A phenylalanine on a helix, with a histidine and a tryptophan one turn away, was the landmark of the site on this target, a DinB family protein. Loops carrying both greasy and charged side chains lay around that aromatic patch, and an 84-residue minibinder was set against it. All structures and outcomes here were computed rather than measured, with each effect judged by comparing predicted interfaces.

Target sequence: MNVREYYTYLSAAREQLWNYLRALPAADLDRDLIESGDRFHSIKDLLLHTTDVEDHWVHFIARGENLQSDGRFKHDWVKPQAGQYELSWIIDYGRTVSQQTQAFLDSEPDLDRSIKLIQDDPASDTVTLDQLMWNVMTHEVRHTAQIALMVRQLGHTPPWSDYLRFARPQATASEGLDDPELEDSEEAETEQS

Starting binder sequence: MTKEEYEEIKRLGKEFKERMKDKGVKLFLEFNKNGVKVTLMEAGDDVSILKIYMVFLVDLDDPEKIEEVKEALEEFEEWVKENF

Here is the predicted structure of the unmutated complex.
């Protein structure tokens, strides 16, 4: 499976997650669920962080574009950011970044192009654009897994976002509980309110 | 941007790095064709897991670009004093 095919899946899964999260109480999205030592404590913290990492590597570094031109992150990145931004703003930023990433991949860039990981370090490793894209995409998968856990800790059922959800014919959201792991959850097909 | 401006921005970054080398932070100056991203982050080797503390984006067409970089680095230093 190539970068462009996987990004298409990832983009669809993230739209599903964003739409799901819009229906949750705002207080749940802001709640600090990771209490020990971590930089990111809430669902909104992880969403914003995930988009920022894609924006930095794909757009600023690989494309040479400045999608964060308003300077909005220059003071706030280091603190839990949940109360500062509305979910709609975070999602709008994510859509801007995602649309630009999709357009970039659709232009069929040279995936073998070398990219320096730490620009100011002469000893820095280089990676290919392909490896950089896989790092960005797998980074999102890790944080989406954390978000799904947080959603469950809040007493909700996260959407089924596995690759097979989107790779099957008629895999759109109208099918209900297609994930075999979620179908046997205690509230599944008979007790779900 | 002129070569002299580029070298001055690099010099400012180098001086900041020297002042901050024992503070557990790292400075990145990352140029593209239109801007320089000035990033303060956690010191370490694995950038994929490091905490980014602050980011300033400076337009290289801005006639005040040198002053903007200086202001960013001053703000970074003030932040380090308050949090470290």

Each variant was compared with its parent, the best design up to that point.

## Aspartate at 56

The first variant put aspartate in place of Phe56, which lay on the binder's third strand against the target's Lys74 and His75. The swap presumably made the binder inferior to its parent, and it was dropped. No reliable pose emerged, but a short, charged side chain probably could not cover the surface that the ring had.

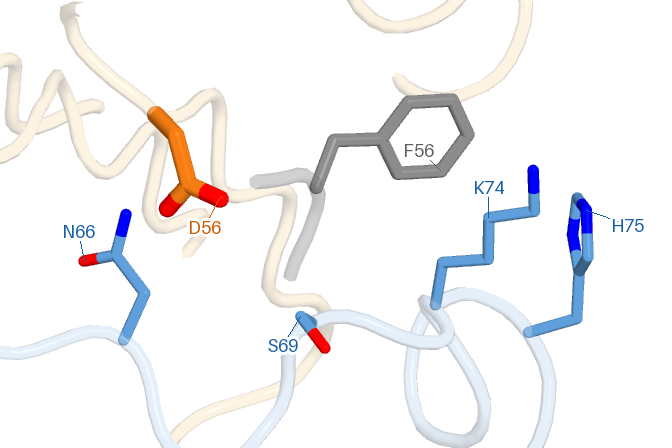
Aspartate in place of Phe56, overlaid on the parent's pose near the target's Lys74 and His75, with the old side chain gray, the new one orange and target residues blue. Each close-up shows one of several predicted models, with close polar atoms joined by dashes; the text goes by what most predictions agree on, which may be fewer bonds.

## Valine at 52

Next came valine in place of Ile52, a binder loop residue that rested on the target's Trp77 and hydrogen-bonded to it through the backbone. Binding was predicted to be about unchanged, so the parent stayed. The variant could not be placed with confidence, though trimming one carbon from a branched side chain is a mild change.

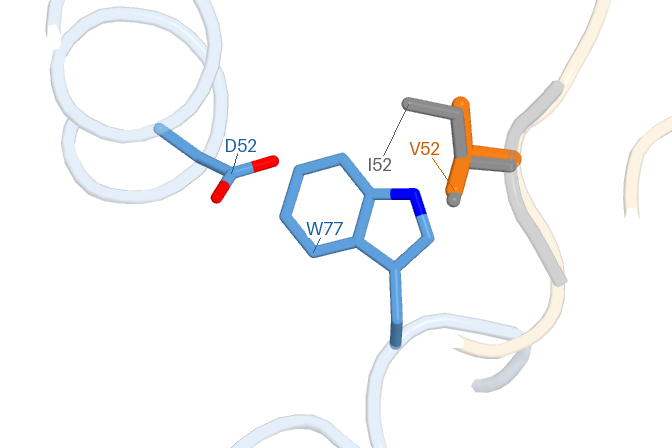
Valine in place of Ile52, overlaid on the parent's pose beside the target's Asp52 and Trp77.

## Asparagine at 29, leucine at 75

This variant had asparagine in place of Leu29, which grazed the target's Asp120 from the first strand, and leucine in place of Glu75, a second-helix residue with no lasting target contact. The pair lowered the predicted affinity and was discarded. The pose was uncertain, and the old contacts did not explain the loss; the binder's own fold may have suffered.

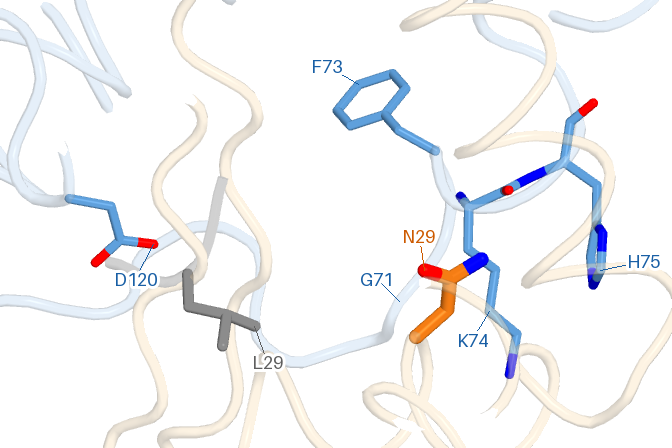
Asparagine in place of Leu29, overlaid on the parent's pose, with target residues including Asp120.

## Arginine at 37, tyrosine at 51

Arginine went in place of Lys37 on the second strand, and tyrosine in place of Lys51 in the loop. Lys37 had hydrogen-bonded to the target's His56 and leaned on its Phe60, while Lys51 lay against the target's Arg39. There was reason to expect weaker binding, and both lysines stayed. With no trustworthy pose, neither bulkier replacement could be singled out.

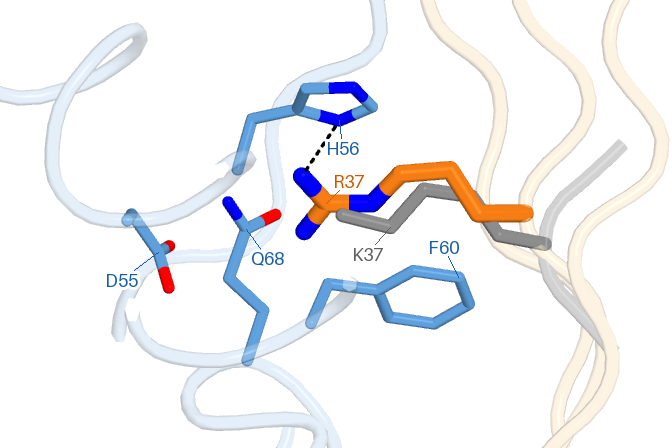
Arginine in place of Lys37, near the target's Asp55, His56, Phe60 and Gln68.

## Phenylalanine at 30

On the first strand, phenylalanine went in place of Glu30, which had pressed against the target's Phe60, Ile61 and Gln119. The computed verdict on binding was favorable, and this variant became the parent.

The ring met the target's His56, Phe60, Ile61 and Ile118. Elsewhere, binder Asn34 gained a hydrogen bond to the backbone of target Gly64, and binder Lys10 lost its salt bridge to target Asp120. Stripping water from a carboxylate is costly, so this largely nonpolar patch probably suited an aromatic ring better.

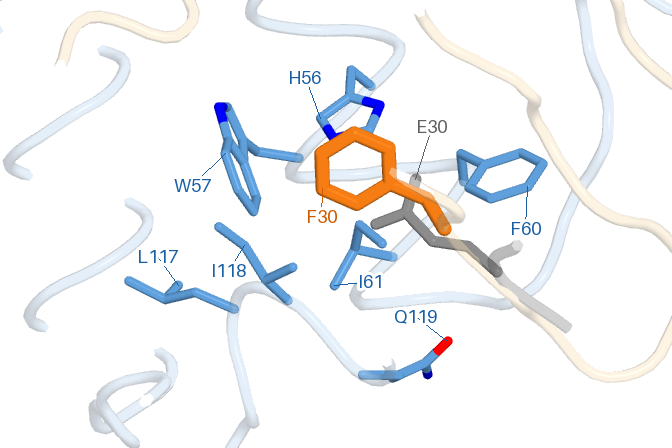
Phenylalanine in place of Glu30, among the target's His56, Phe60, Ile61 and Ile118.

## Serine at 55

Serine was tried in place of Val55, a third-strand residue whose backbone hydrogen-bonded to that of the target's Asp76. The result was presumably a better binder than the parent, and it was carried forward.

Serine lost that bond and only brushed the target's Phe73, Lys74 and His75. Binder Asn34 switched its hydrogen bonding from target Gly64 to Asn66, and binder Asp46 came near the like-charged target Asp125. These contacts offered no clear explanation, although a smaller side chain may have fitted more easily beside the target's loop.

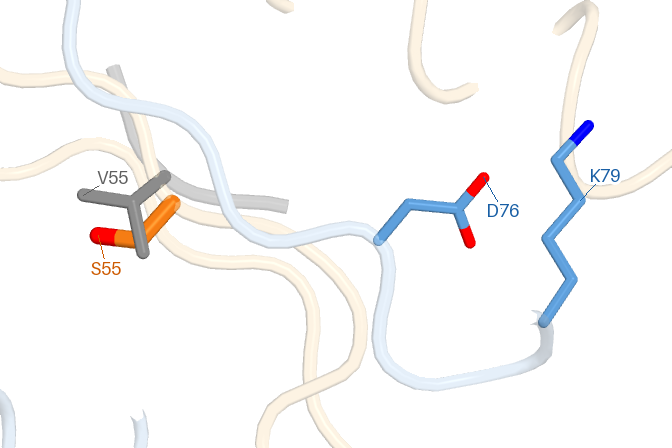
Serine in place of Val55, with the target's Asp76 and Lys79.

## Valine at 52 on a different parent

Valine in place of Ile52 came up again. The isoleucine still lay on the target's Trp77, but its backbone now bonded to the target's Arg39. Predicted binding stayed about level, and the swap was not kept. Valine held the Arg39 bond but lost Trp77, and binder Asn34 let go of target Asn66, suggesting that neither lost contact counted for much here.

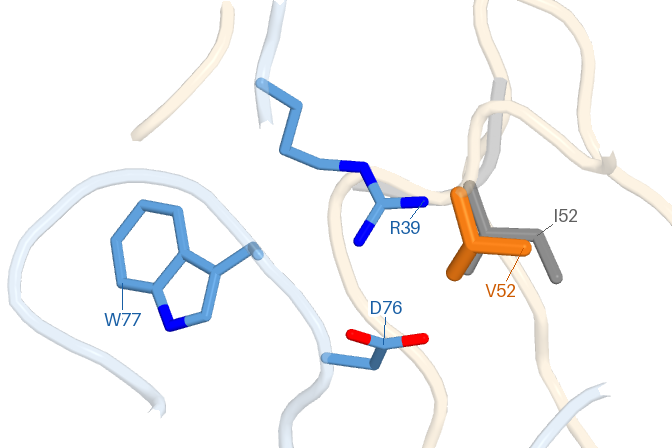
Valine in place of Ile52, near the target's Arg39, Asp76 and Trp77.

## Isoleucine at 30, methionine at 47

Isoleucine in place of Phe30 was paired with methionine in place of Val47. The ring had been touching the target's His56 and Ile61, and the loop valine the target's Ile118. Introducing the two decreased the modelled affinity, so the parent stood.

Ile30 reached the target's His56 and Phe60 but not Ile61, while Met47 left Ile118 and merely skimmed the target's Asp125. Either swap could have loosened the packing, since hydrophobic side chains also need a shape that fits.

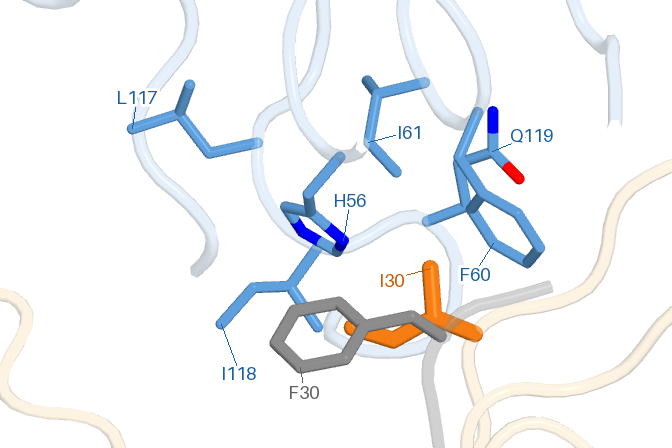
Isoleucine in place of Phe30, facing the target's His56, Phe60, Ile61 and Ile118.

## Valine at 28, aspartate at 50

Here valine stood in place of Phe28, which had rested on the target's Ile118 from the first strand, and aspartate in place of Leu50, a loop residue in faint contact with the target's Arg39. There was reason to expect much stronger binding, and both swaps entered the parent.

Val28 kept the Ile118 contact. Asp50 hydrogen-bonded to the target's His49 and His139 and, through its backbone, to Arg39. Binder Glu42 also formed a salt bridge with that arginine, and binder Ile49 settled onto the target's Val53 and His56. Histidines can donate hydrogen bonds to a carboxylate, so aspartate plausibly anchored the loop as leucine could not, though neither swap was tested alone.

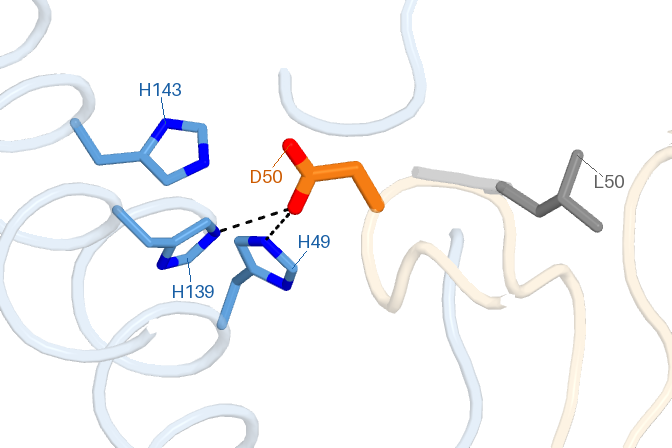
Aspartate in place of Leu50, with the old binder overlaid on the new pose by the target's His49, His139 and His143.

## Tyrosine at 32, leucine at 59

Tyrosine in place of Asn32 came with leucine in place of Asp59. From the first strand, Asn32 had nestled against the target's Phe60 and Gly64, hydrogen-bonding to the Phe60 backbone and to target Asn66. Asp59, on the third strand, had no regular target partner. The predicted verdict was strongly unfavorable, and neither swap survived.

Tyr32 lay against Phe60 and Asn66 without those hydrogen bonds, and Leu59 hardly reached the target. Despite new contacts with the target's Trp77 and Gln119, the salt bridge to its Arg39 was among several losses. Giving up the compact amide was a likely cause.

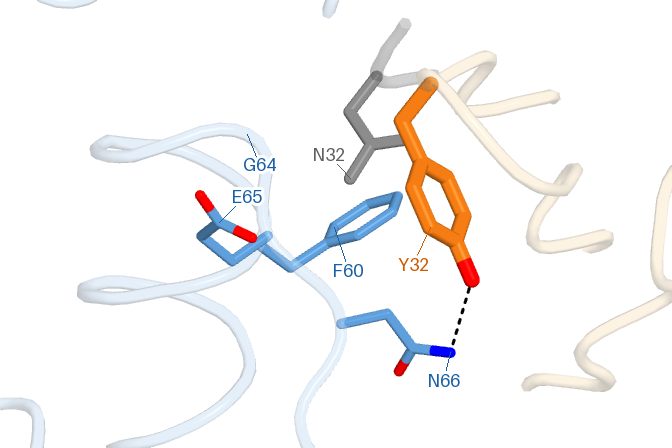
Tyrosine in place of Asn32, beside the target's Phe60, Gly64, Glu65 and Asn66.

## Alanine at 35, valine at 52

This variant combined alanine in place of Gly35, on the second strand, with valine in place of Ile52. The glycine had lightly touched the target's Phe60 and Asn66, and the isoleucine by now only grazed its Arg39. Together the swaps presumably made a superior binder, which became the parent.

Ala35 sat against Phe60 and Val52 against the target's Trp77, while binder Asn32 traded its bond to Asn66 for one to the backbone of target Glu65. Valine's earlier neutral results hinted that the added methyl at 35 mattered, but valine may have behaved differently in this parent.

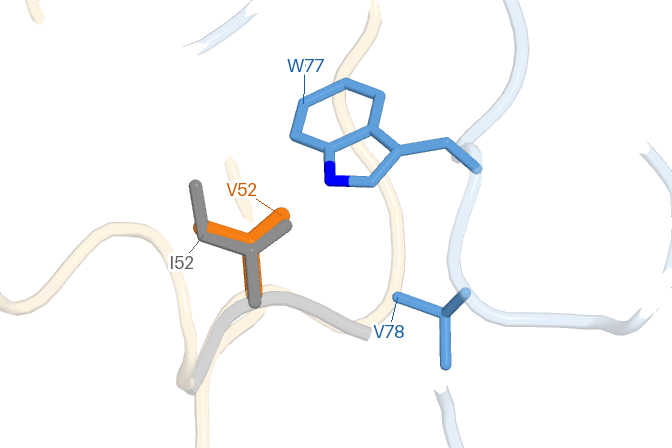
Valine in place of Ile52, next to the target's Trp77 and Val78.

## Tyrosines at 32 and 56

Tyrosine in place of Asn32 returned, now with tyrosine in place of Phe56. Asn32 had been bonded to the backbone of the target's Phe60 and Glu65, while Phe56 just reached its Lys74. The variant was predicted to be a far poorer binder and was set aside.

Tyr32 touched the target's Phe60, Gly64 and Gln119 but made no hydrogen bonds to them, and Tyr56 found no stable contact. Both large setbacks shared Tyr32, which pointed to that swap without isolating it.

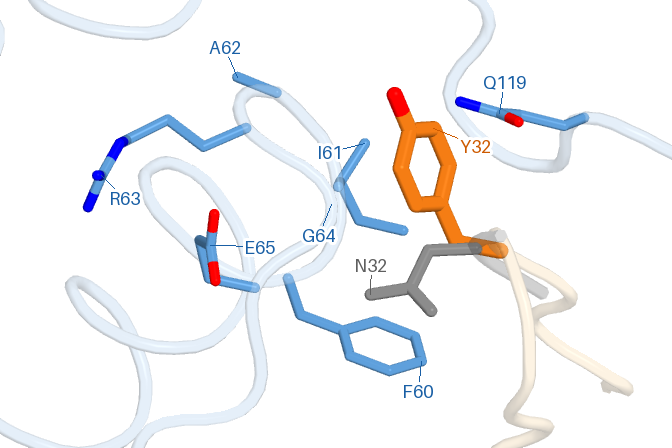
Tyrosine in place of Asn32, with the target's Phe60, Gly64, Glu65 and Gln119.

## Lysine at 6, aspartate at 34

Lysine went in place of Tyr6 on the first helix, and aspartate in place of Asn34 in a loop. The old residues had brushed the target's Asp120 and Gly64, respectively. The swaps left the computed affinity about the same and were not adopted.

Lys6 formed a salt bridge with Asp120, Asp34 stayed marginal, and binder Lys33 bonded to the Gly64 backbone. Competition from water may have made these new polar contacts worth little.

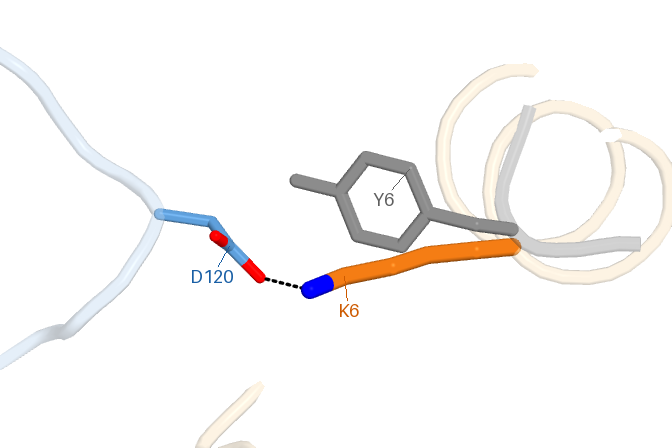
Lysine in place of Tyr6, beside the target's Asp120.

## Tyrosine at 50, asparagine at 57

Tyrosine in place of Asp50 was joined by asparagine in place of Leu57. Asp50 had bonded to the target's Arg39, His49 and His139, and Leu57 had lain on its Phe60 and Gln68 from the third strand. Weaker binding was expected of this variant, so the parent remained.

Tyr50 had no steady partner, and binder Val47 and Ile49 lost packing against the target's helix. Asn57 gained hydrogen bonds to the target's Asn66 and the backbone of its Lys74, which apparently did not make up for the lost loop anchor and nonpolar contact.

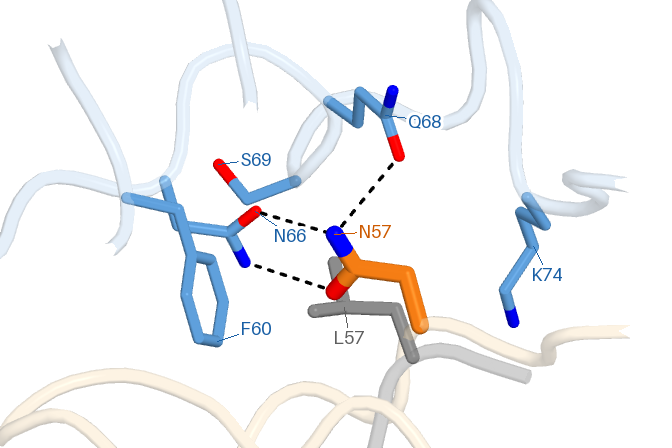
Asparagine in place of Leu57, near the target's Phe60, Asn66, Gln68 and Lys74.

## Glycine at 55

Glycine was put in place of Ser55, which by then rested on the target's Trp77. The modelled verdict was neutral, and serine stayed. Glycine only skimmed the target's Phe73, Lys74, His75 and Trp77. Serine's earlier advantage therefore probably owed more to removing valine than to adding a hydroxyl.

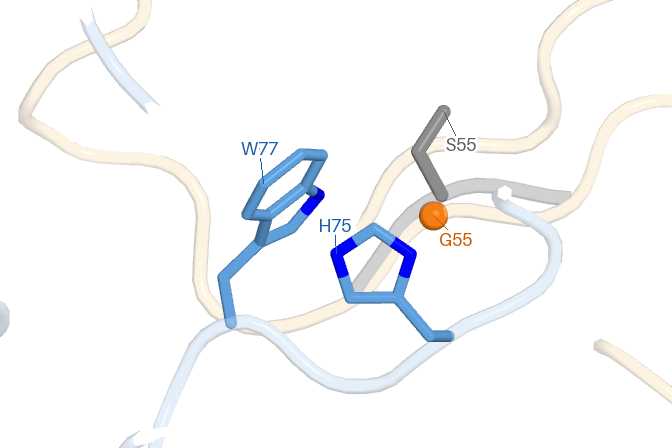
Glycine in place of Ser55, by the target's His75 and Trp77.

## What the target wanted

The best design carried Val28, Phe30, Ala35, Asp50, Val52 and Ser55. It was predicted to bind far better than the start, with a confidently modelled interface.

Final binder sequence: MTKEEYEEIKRLGKEFKERMKDKGVKLVLFFNKNAVKVTLMEAGDDVSIDKVYMSFLVDLDDPEKIEEVKEALEEFEEWVKENF

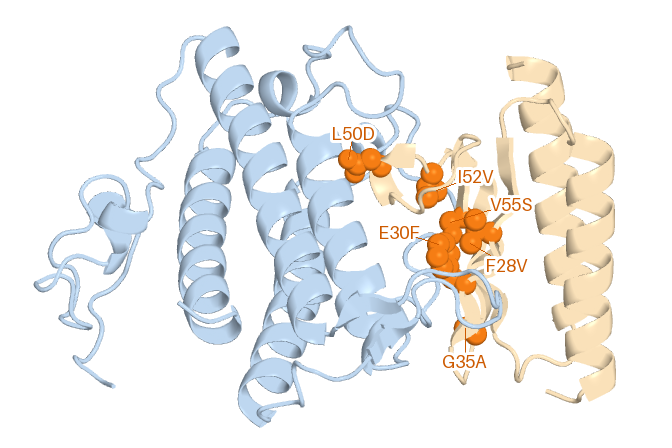
The whole final complex, with the target pale blue, the binder pale orange and side chains that differ from the start as orange spheres.

The predictions favored nonpolar cover for the target's aromatic helix and nearby Ile118. On the binder, that meant phenylalanine at 30, supported by aliphatic side chains at 28, 35, 47, 49 and 57. Valine at 52 and a small residue at 55 suited the target's Trp77 loop.

They also favored well-placed polar groups: aspartate at 50 for the target's His49 and His139, asparagine at 32 for its backbone at Phe60 and Glu65, and lysine at 37 for its His56. Binder Glu42 and Lys10 supplied opposite charges for the target's Arg39 and Asp120, although another lysine near Asp120 brought no evident gain.

The predictions argued against glutamate at 30, aspartate at 56 and valine at 55. Less certainly, because the swaps came in pairs, they disfavored isoleucine at 30, methionine at 47, and tyrosine in place of the short hydrogen-bonding side chains at 32 and 50.